Student: The target is actin-depolymerizing factor 2, a member of a protein family that promotes actin filament turnover. Its sequence is: MANAASGMAVHDDCKLKFMELKAKRTFRTIVYKIEDKQVIVEKLGEPEQSYDDFAASLPADDCRYCIYDFDFVTAENCQKSKIFFIAWSPDTAKVRDKMIYASSKDRFKRELDGIQVELQATDPTEMGLDVFKSRTN

The starting design is an 86-residue minibinder: GPAANLSPAEREALRRRIVEAYRAMPRDDQRRLLRVLRASARERDSSDQVWARVAAEGPGSEGVADAAMEIEEFGDTREVVRALEQ

The predicted pose of the binder on its target:
């Protein structure tokens, strides 16, 4: 029995924006941050946002959680998508933040029903388009 | 915030909350946390140094980071160690 929940609290907007992304595909990306002991929505990416713009928007020395709605075409020429969860944790982030994001991740993911792929990234190469494509099979 | 922003009643409540959280965590995590806090109190570690020790203990329970945050807010590692050892 878990009477005391571990991990940061989750602001209601986190789930609401994720549900909007799933139902209406209004966003390419959602970037979340932990602020004042809770996970909040920091940024929303338009459907036209390029991967390069998204990757460049991530802080070099700070942690984030991200949702990326990845569109692809199968070998059978079918248009499909997969929802990726990315735990962004660069090596240059403070140890405190890396620990807190790591310990909060599972609780936060449980609020987001429908994640299909999870990535852990310490630099952009660990979340590159080649990594996304390799996880669509 | 920092301990400087807490009233005496708020400090006492936070201390009690830290003790209760500690008692509720798995015994392995209790041992890890005490090991970290005793060393940090002895060495008079900064906040960053405390977190480095927490990380060096390896993966802990989900509650270890929450406890470390509350202890950071409390601001007096020696007082916390004394409370946990009683």
């Amino acid at each position: 029995m878990a009477n005391a929940a571990s991990g940061m609290a989750v602001h209601d907007d986190c789930k609401l924006k994720f549900m909007e992304l799933k139902a209406k595909r209004t966003f390419r990306t959602i970037v979340y941050k932990i602020e004042d002991k809770q996970v909040i929505v920091e940024k929303l990416g338009e459907p036209e946002q390029s991967y390069d713009d998204f990757a460049a928007s991530l802080p070099a020395d700070d942690c984030r959680y991200c949702i990326y709605d990845f569109d692809f075409v199968t070998a059978e020429n079918c248009q499909k998508s997969k929802i990726f969860f990315i735990a962004w944790s660069p090596d240059t982030a403070k140890v405190r933040d890396k620990m807190i994001y790591a310990s909060s991740k599972d609780r936060f993911k449980r609020e987001l029903d429908g994640i299909q792929v999870e990535l852990q990234a310490t630099d952009p190469t660990e979340m590159g388009l080649d990594v996304f494509k390799s996880r669509t099979n | 915030g920092p301990a400087a922003n807490l009233s005496p009643a708020e400090r006492e409540a936070l201390r009690r909350r830290i003790v209760e959280a500690y008692r509720a965590m798995p015994r392995d995590d209790q041992r890890r946390l005490l090991r970290v806090l005793r060393a940090s109190a002895r060495e008079r570690d900064s906040s960053d140094q405390v977190w480095a020790r927490v990380a060096a203990e390896g993966p802990g329970s989900e509650g270890v980071a929450d406890a470390a945050m509350e202890i950071e807010e409390f601001g007096d590692t020696r007082e916390v160690v004394r409370a946990l050892e009683q």

Where on the target does it sit?

Tutor: The site centers on a target helix bearing Val95, Arg96, Met99, Ile100, Ser103, Ser104 and Arg107. It also takes in Ala4, Ser6, Gly7 and Met8 near the N-terminus, and the loop residues Lys37 and Lys94. All structures and binding effects here are computed, not measured. Each candidate carries a substitution in the binder and is compared with the reference, meaning the best design so far.

Student: Is the p.Asp48Tyr candidate predicted to bind the target more strongly than the starting design?

Tutor: No, it is predicted to bind more weakly. Asp48, in binder helix 3, has no lasting contact with the target, and the tyrosine candidate cannot be placed reliably, so the contacts do not explain the loss.

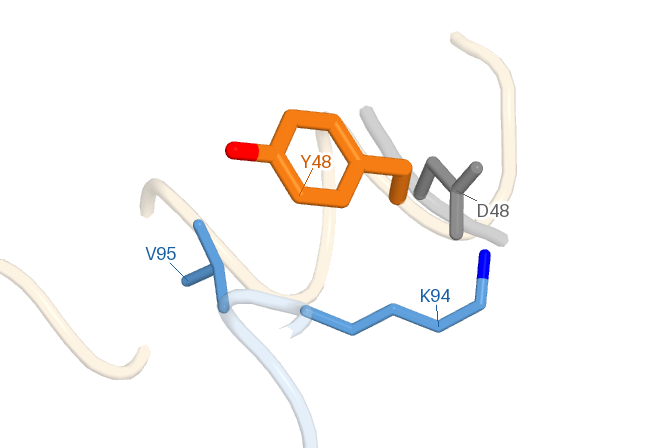
The p.Asp48Tyr candidate is laid onto the reference pose near target Lys94 and Val95, with the old side chain gray, the new one orange and target residues blue. Only one of the repeated predictions is pictured each time, with dashes for its possible hydrogen bonds; a bond that most other predictions lack is treated as absent in the text.

Student: Is p.Glu73Asn an improvement over the reference?

Tutor: No, it's a predicted step backward. Glu73, in binder helix 4, forms a salt bridge with target Lys37. Asparagine is shorter and neutral, so losing that charge pairing is a likely cause, though the candidate's position on the target is uncertain.

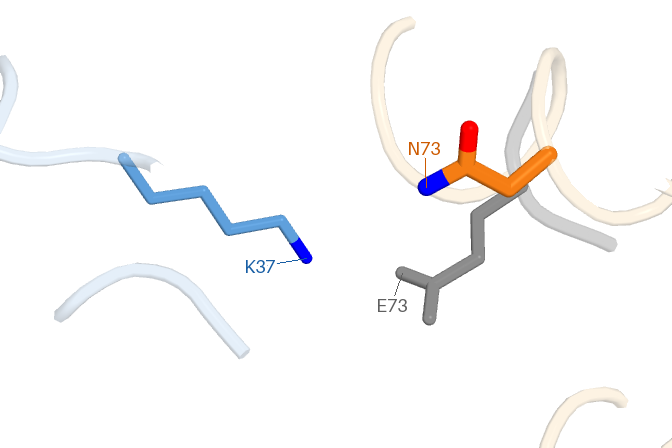
The p.Glu73Asn substitution is shown with target Lys37.

Student: Does p.Trp51Ile give the target a stronger partner?

Tutor: No, a weaker one is expected. From binder helix 3, Trp51 rests against target Arg96, Met99 and Ile100. No dependable arrangement emerges with isoleucine, which is hydrophobic but probably too small to cover the same surface as the broad indole ring.

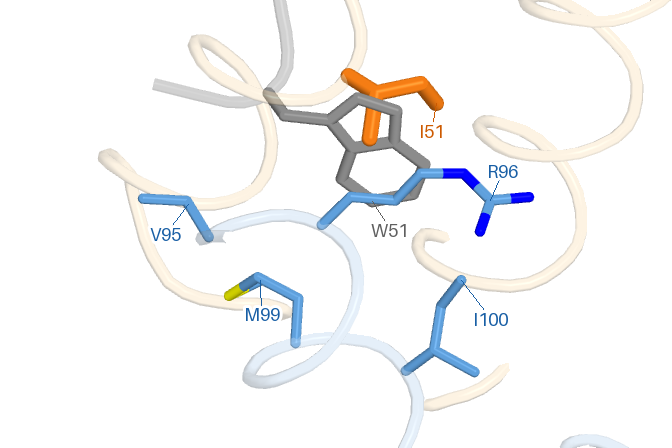
The p.Trp51Ile candidate is laid onto the reference pose beside target Val95, Arg96, Met99 and Ile100.

Student: True or false: with p.Glu72Ala, the binder no longer binds as well as the reference.

Tutor: True, it is predicted to bind less well. Glu72, in binder helix 4, lies along target Arg96 and forms a salt bridge with it. Alanine has neither the reach nor the charge, which may explain why this candidate finds no clear placement.

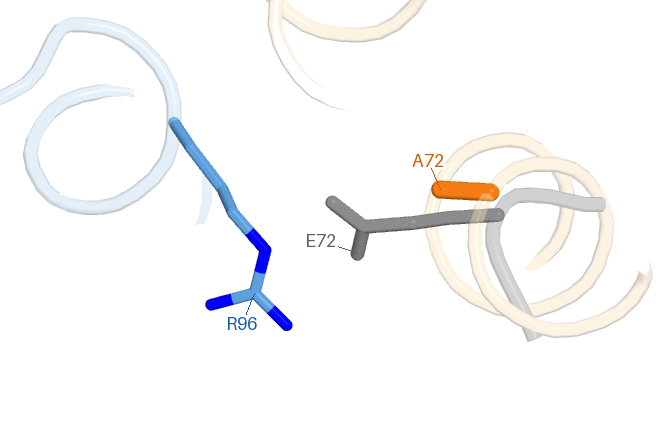
The p.Glu72Ala candidate is laid onto the reference pose beside target Arg96.

Student: Is p.Met69Trp predicted to bind more strongly?

Tutor: No, its modelled binding is weaker. Met69, in binder helix 4, nestles against target Met8, Lys37 and Ile100. In this particular design, a rigid ring may be harder to accommodate than flexible methionine, but the new complex is too uncertain to show that.

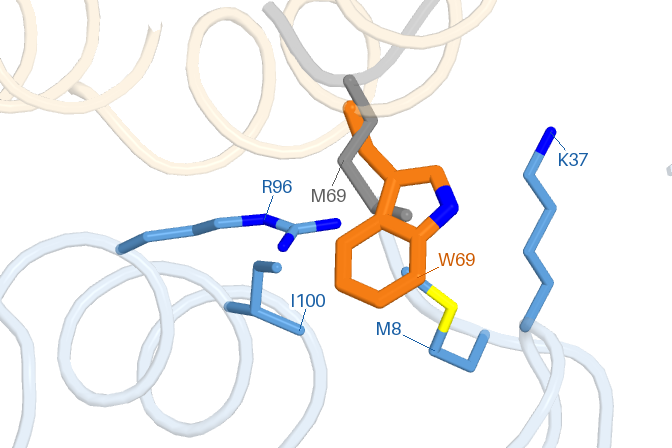
The p.Met69Trp substitution is shown with target Met8, Lys37, Arg96 and Ile100.

Student: Does p.Trp51Gln improve on the reference?

Tutor: No, the prediction is a step backward, with no trustworthy binding geometry. Polar, flexible glutamine is presumably a poor replacement for a flat ring against target Arg96, Met99 and Ile100. The starting design remains the reference.

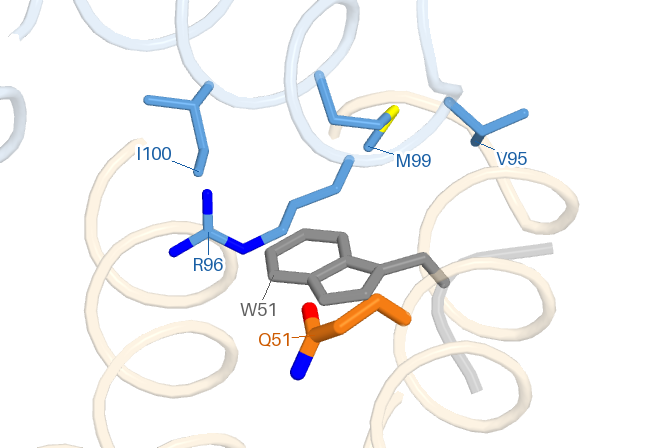
The p.Trp51Gln candidate is laid onto the reference pose beside target Val95, Arg96, Met99 and Ile100.

Student: Would p.Asp66Leu give the target a stronger partner?

Tutor: Yes, a stronger partner is predicted. Asp66, in binder helix 4, hydrogen-bonds to the backbone of target Gly7. Leucine gives up that bond and leans against target Lys37, while binder Glu62 gains contact with Gly7. Lysine has a long hydrocarbon stem beneath its charge, which plausibly suits a nonpolar neighbor. This candidate becomes the reference.

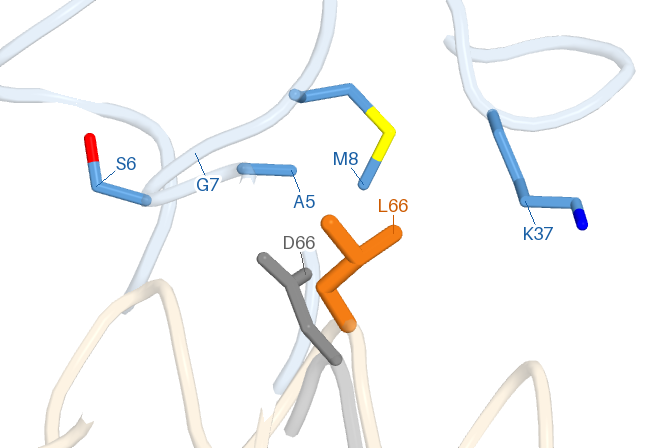
The p.Asp66Leu substitution is shown with target Ala5, Ser6, Gly7, Met8 and Lys37.

Student: True or false: adding p.Gly60Ile leaves the binder binding less well than the reference.

Tutor: False; it is predicted to bind far better. Gly60, in a binder loop, only grazes target Met99 and Ser103. Isoleucine supplies a branched hydrophobic side chain that settles against Met99, probably burying nonpolar surface that glycine leaves open. The reference now carries p.Gly60Ile + p.Asp66Leu.

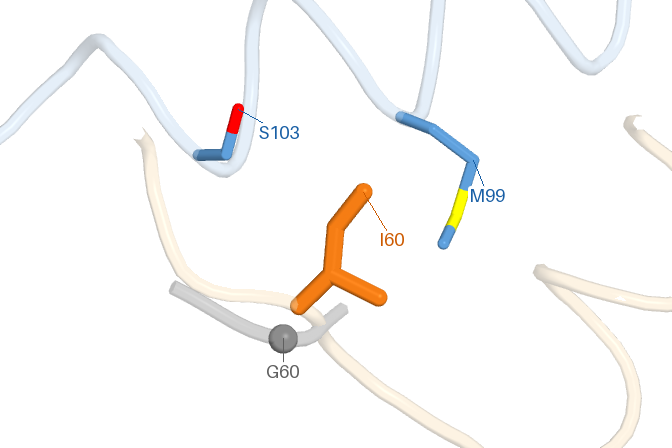
The p.Gly60Ile substitution is shown with target Met99 and Ser103.

Student: Is p.Glu62Tyr predicted to bind more strongly?

Tutor: No, its predicted binding is comparable. Glu62, in binder helix 4, contacts target Gly7, Met8, Ser104 and Arg107, with a hydrogen bond to the Met8 backbone and a salt bridge to Arg107. Tyrosine keeps all but the Gly7 contact and the salt bridge, while binder Leu66 and Glu70 lose their interactions with target Lys37. The ring's packing may offset those losses. The reference keeps Glu62.

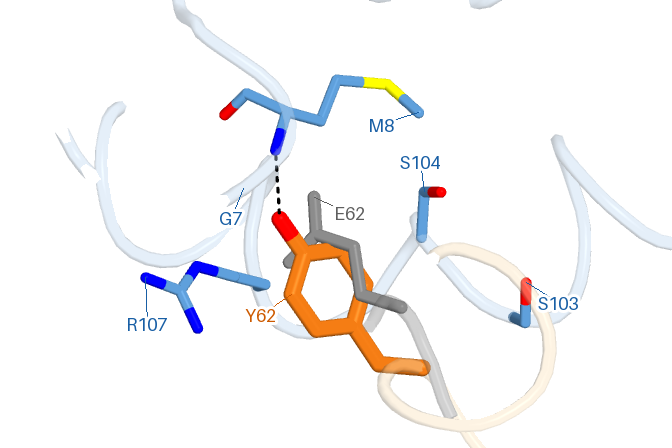
The p.Glu62Tyr substitution is shown with target Gly7, Met8, Ser103, Ser104 and Arg107.

Student: Is p.Ile60Ser an improvement over the reference?

Tutor: No, it's a large step backward in the predictions. Where isoleucine presses against target Met99, small, polar serine only brushes Met99 and Ser103. Binder Val54 gains contact with Met99, but that apparently cannot replace the hydrophobic contact from the loop.

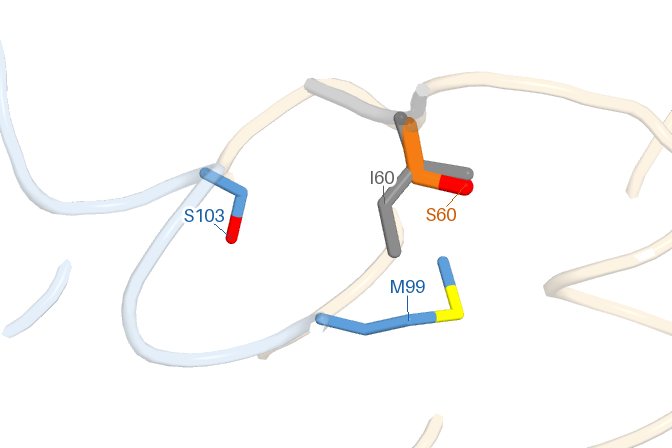
The p.Ile60Ser substitution is shown with target Met99 and Ser103.

Student: Does p.Trp51Glu make a stronger partner for the target?

Tutor: No, a far weaker one is predicted, and its placement is unresolved. Glutamate could in principle pair with target Arg96, but it removes the ring covering that residue, Met99 and Ile100. A charge is probably unwelcome on such a nonpolar patch.

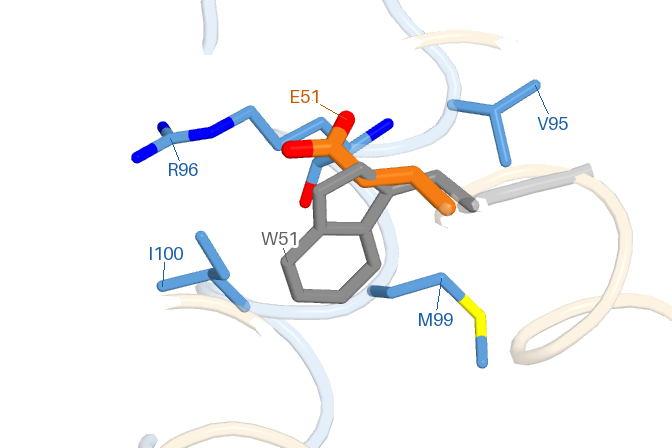
The p.Trp51Glu candidate is laid onto the reference pose beside target Val95, Arg96, Met99 and Ile100.

Student: True or false: with p.Ile60Leu, the binder no longer matches the reference.

Tutor: True, it is expected to bind far less well. Leucine still contacts target Met99, as isoleucine does, although binder Glu62 loses contact with target Met8. That hardly accounts for so large a drop. Isoleucine branches closer to the backbone and may hold the loop in a more suitable shape.

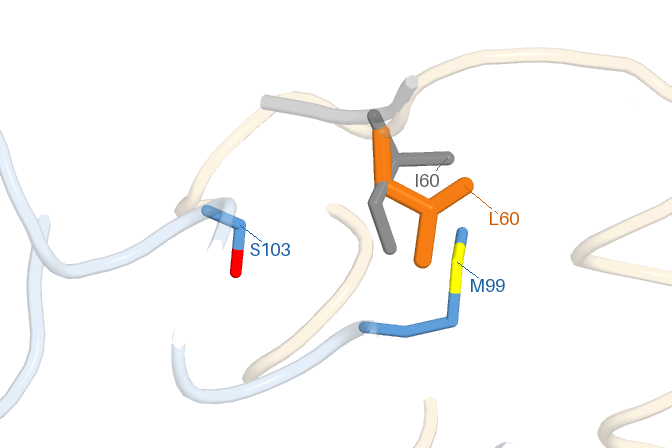
The p.Ile60Leu substitution is shown with target Met99 and Ser103.

Student: Is p.Trp51Phe predicted to bind more strongly?

Tutor: No, its computed binding is far weaker. Phenylalanine keeps contact with target Arg96 and Met99 but misses Ile100, and the binder shifts. Binder Asp48 gains a salt bridge to target Arg96, binder Val54 meets Met99, and binder Glu62 hydrogen-bonds to the backbone of target Asp106. Meanwhile, binder Ala55 and Glu62 part from target Met99 and Gly7, respectively, and binder Arg17 leaves the like-charged target Lys37. The smaller ring seems unable to maintain the original seating.

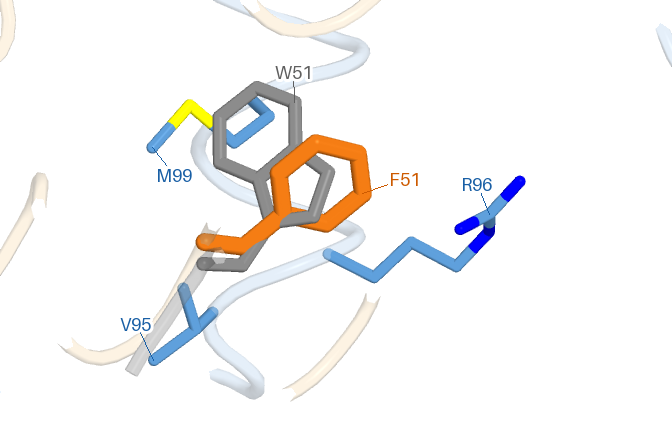
For p.Trp51Phe, the reference binder is laid onto the new pose beside target Val95, Arg96 and Met99.

Student: Does p.Leu66Phe improve on the reference?

Tutor: No, it's predicted to be on par. In the current reference, binder Leu66 touches target Gly7 and Lys37. Phenylalanine also reaches target Met8, but binder Glu62 loses its own contact there, so the changes may cancel. Leu66 stays.

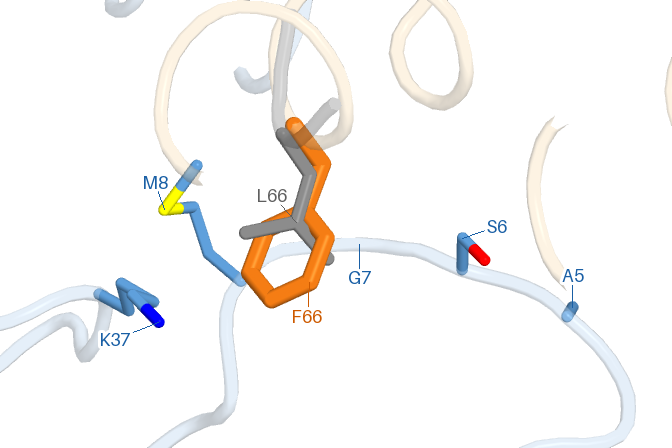
The p.Leu66Phe substitution is shown with target Ala5, Ser6, Gly7, Met8 and Lys37.

Student: On this reference, does p.Met69Trp give the target a stronger partner?

Tutor: No, an equivalent one is predicted. Binder Met69 here contacts target Lys37 and Ile100, and tryptophan adds Ile34 and Arg96. Binder Trp51 gains target Val95, while binder Glu62 trades packing against target Arg107 for contact with Ser103 and a hydrogen bond to Ser104. Binder Leu66 and Arg17 draw away from Lys37. The bulk seems to redistribute contacts without net benefit, so Met69 stays. Since the same substitution sets the starting design back, its effect appears to depend on the surrounding interface.

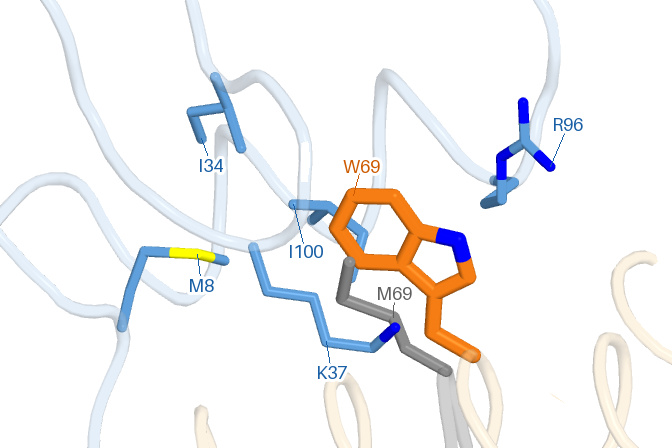
The p.Met69Trp substitution is shown with target Met8, Ile34, Lys37, Arg96 and Ile100.

Student: True or false: with p.Val54Leu, the binder no longer binds as well as the reference.

Tutor: False; it is predicted to bind better. At this position in binder helix 3, both valine and leucine only skim target Met99, so direct contacts do not explain the gain. Binder Glu62 acquires a hydrogen bond to target Ser104, suggesting an indirect adjustment of the fit. Leu54 joins Ile60 and Leu66 in the reference.

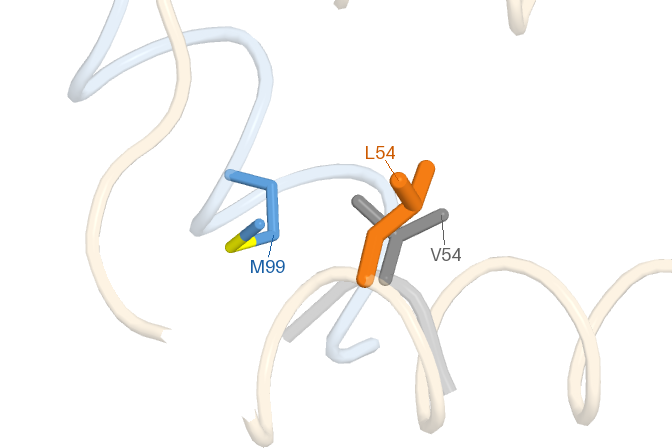
The p.Val54Leu substitution is shown with target Met99.

Student: Is p.Glu62Asp predicted to bind more strongly?

Tutor: No, its modelled binding is comparable. The shorter aspartate keeps the contact with target Gly7 and the salt bridge to Arg107, but gives up glutamate's packing against Met8, Ser103, Ser104 and Arg107, along with its hydrogen bonds. Binder Met69 takes over from Leu66 in touching target Met8. Glutamate's full network therefore seems dispensable, though the reference retains it.

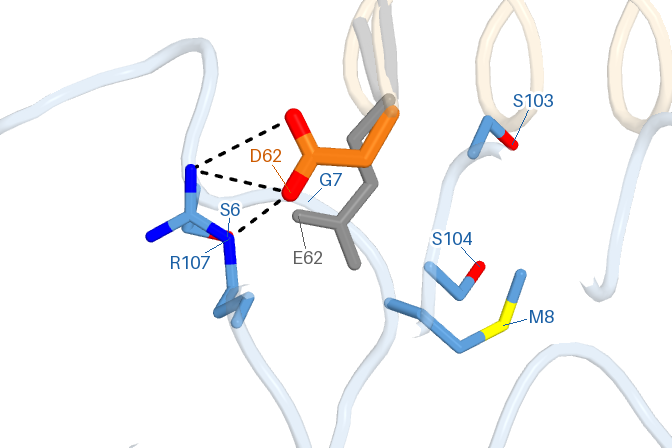
The p.Glu62Asp substitution is shown with target Ser6, Gly7, Met8, Ser103, Ser104 and Arg107.

Student: With Leu54 in the binder, is p.Trp51Glu an improvement?

Tutor: No, it's again a large predicted step backward, without a credible bound arrangement. The leucine apparently cannot compensate for removing the indole from target Arg96, Met99 and Ile100.

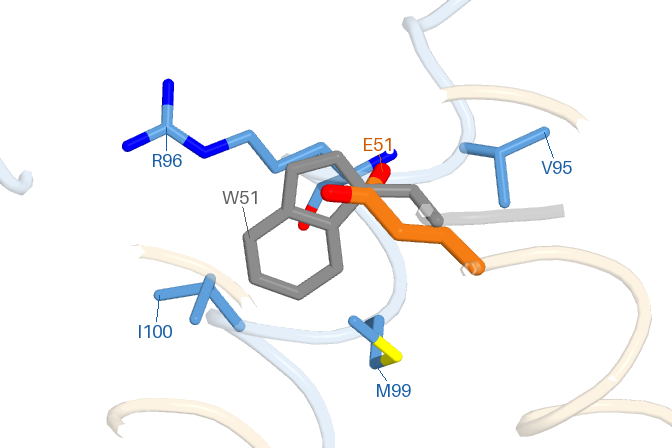
The p.Trp51Glu candidate is laid onto the reference pose beside target Val95, Arg96, Met99 and Ile100.

Student: Would p.Ile60Gly give the target a stronger partner than the reference?

Tutor: No, a far weaker one is expected. Returning to glycine removes the loop's contact with target Met99 and leaves only a glancing approach to Ser103. Binder Ala55 also loses Met99, and binder Glu62 loses its hydrogen bond to target Ser104. Isoleucine thus seems to support neighboring contacts as well as making its own, and it stays.

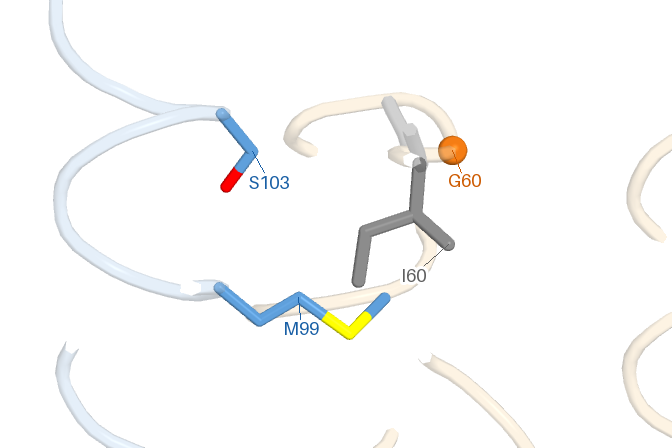
The p.Ile60Gly substitution is shown with target Met99 and Ser103.

Student: Which design ranks best overall?

Tutor: The one carrying p.Val54Leu + p.Gly60Ile + p.Asp66Leu, which is predicted to bind far better than the start and has a confidently modelled interface. Its sequence is: GPAANLSPAEREALRRRIVEAYRAMPRDDQRRLLRVLRASARERDSSDQVWARLAAEGPISEGVALAAMEIEEFGDTREVVRALEQ

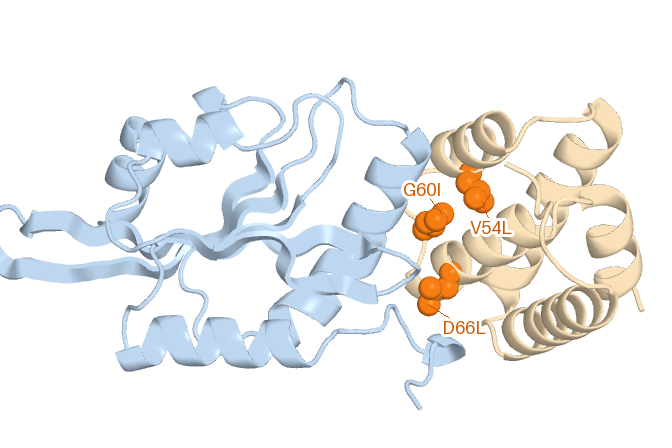
The whole final complex shows the target in pale blue and the binder in pale orange, with side chains that differ from the start as orange spheres.

Student: What does this target want from a binder?

Tutor: The predictions favor closely fitted hydrophobic cover around target Met99 and Ile100, supplied by binder Trp51, Ala55, Ile60 and Met69. Position 51 calls for tryptophan and position 60 for isoleucine, since even their close relatives, phenylalanine and leucine, fare far worse. Leucine is preferred to valine at 54, and position 66 suits a nonpolar residue near target Lys37, either leucine or phenylalanine.

Around that core, they favor acidic binder residues facing the target's positive charges: Glu72 at Arg96, and Glu73 at Lys37. Binder Glu70 also pairs with Lys37 and binder Arg17 puts a like charge nearby, but neither is tested by substitution. Binder position 62, facing target Arg107, accepts glutamate, aspartate or tyrosine, while 69 tolerates tryptophan in a design that already has Ile60 and Leu66.

The predictions argue against replacing the binder's Trp51 or Ile60, removing the charge at 72 or 73, or putting tyrosine at 48. They also give no reason to add bulk at 66 or 69 merely to touch more of the target.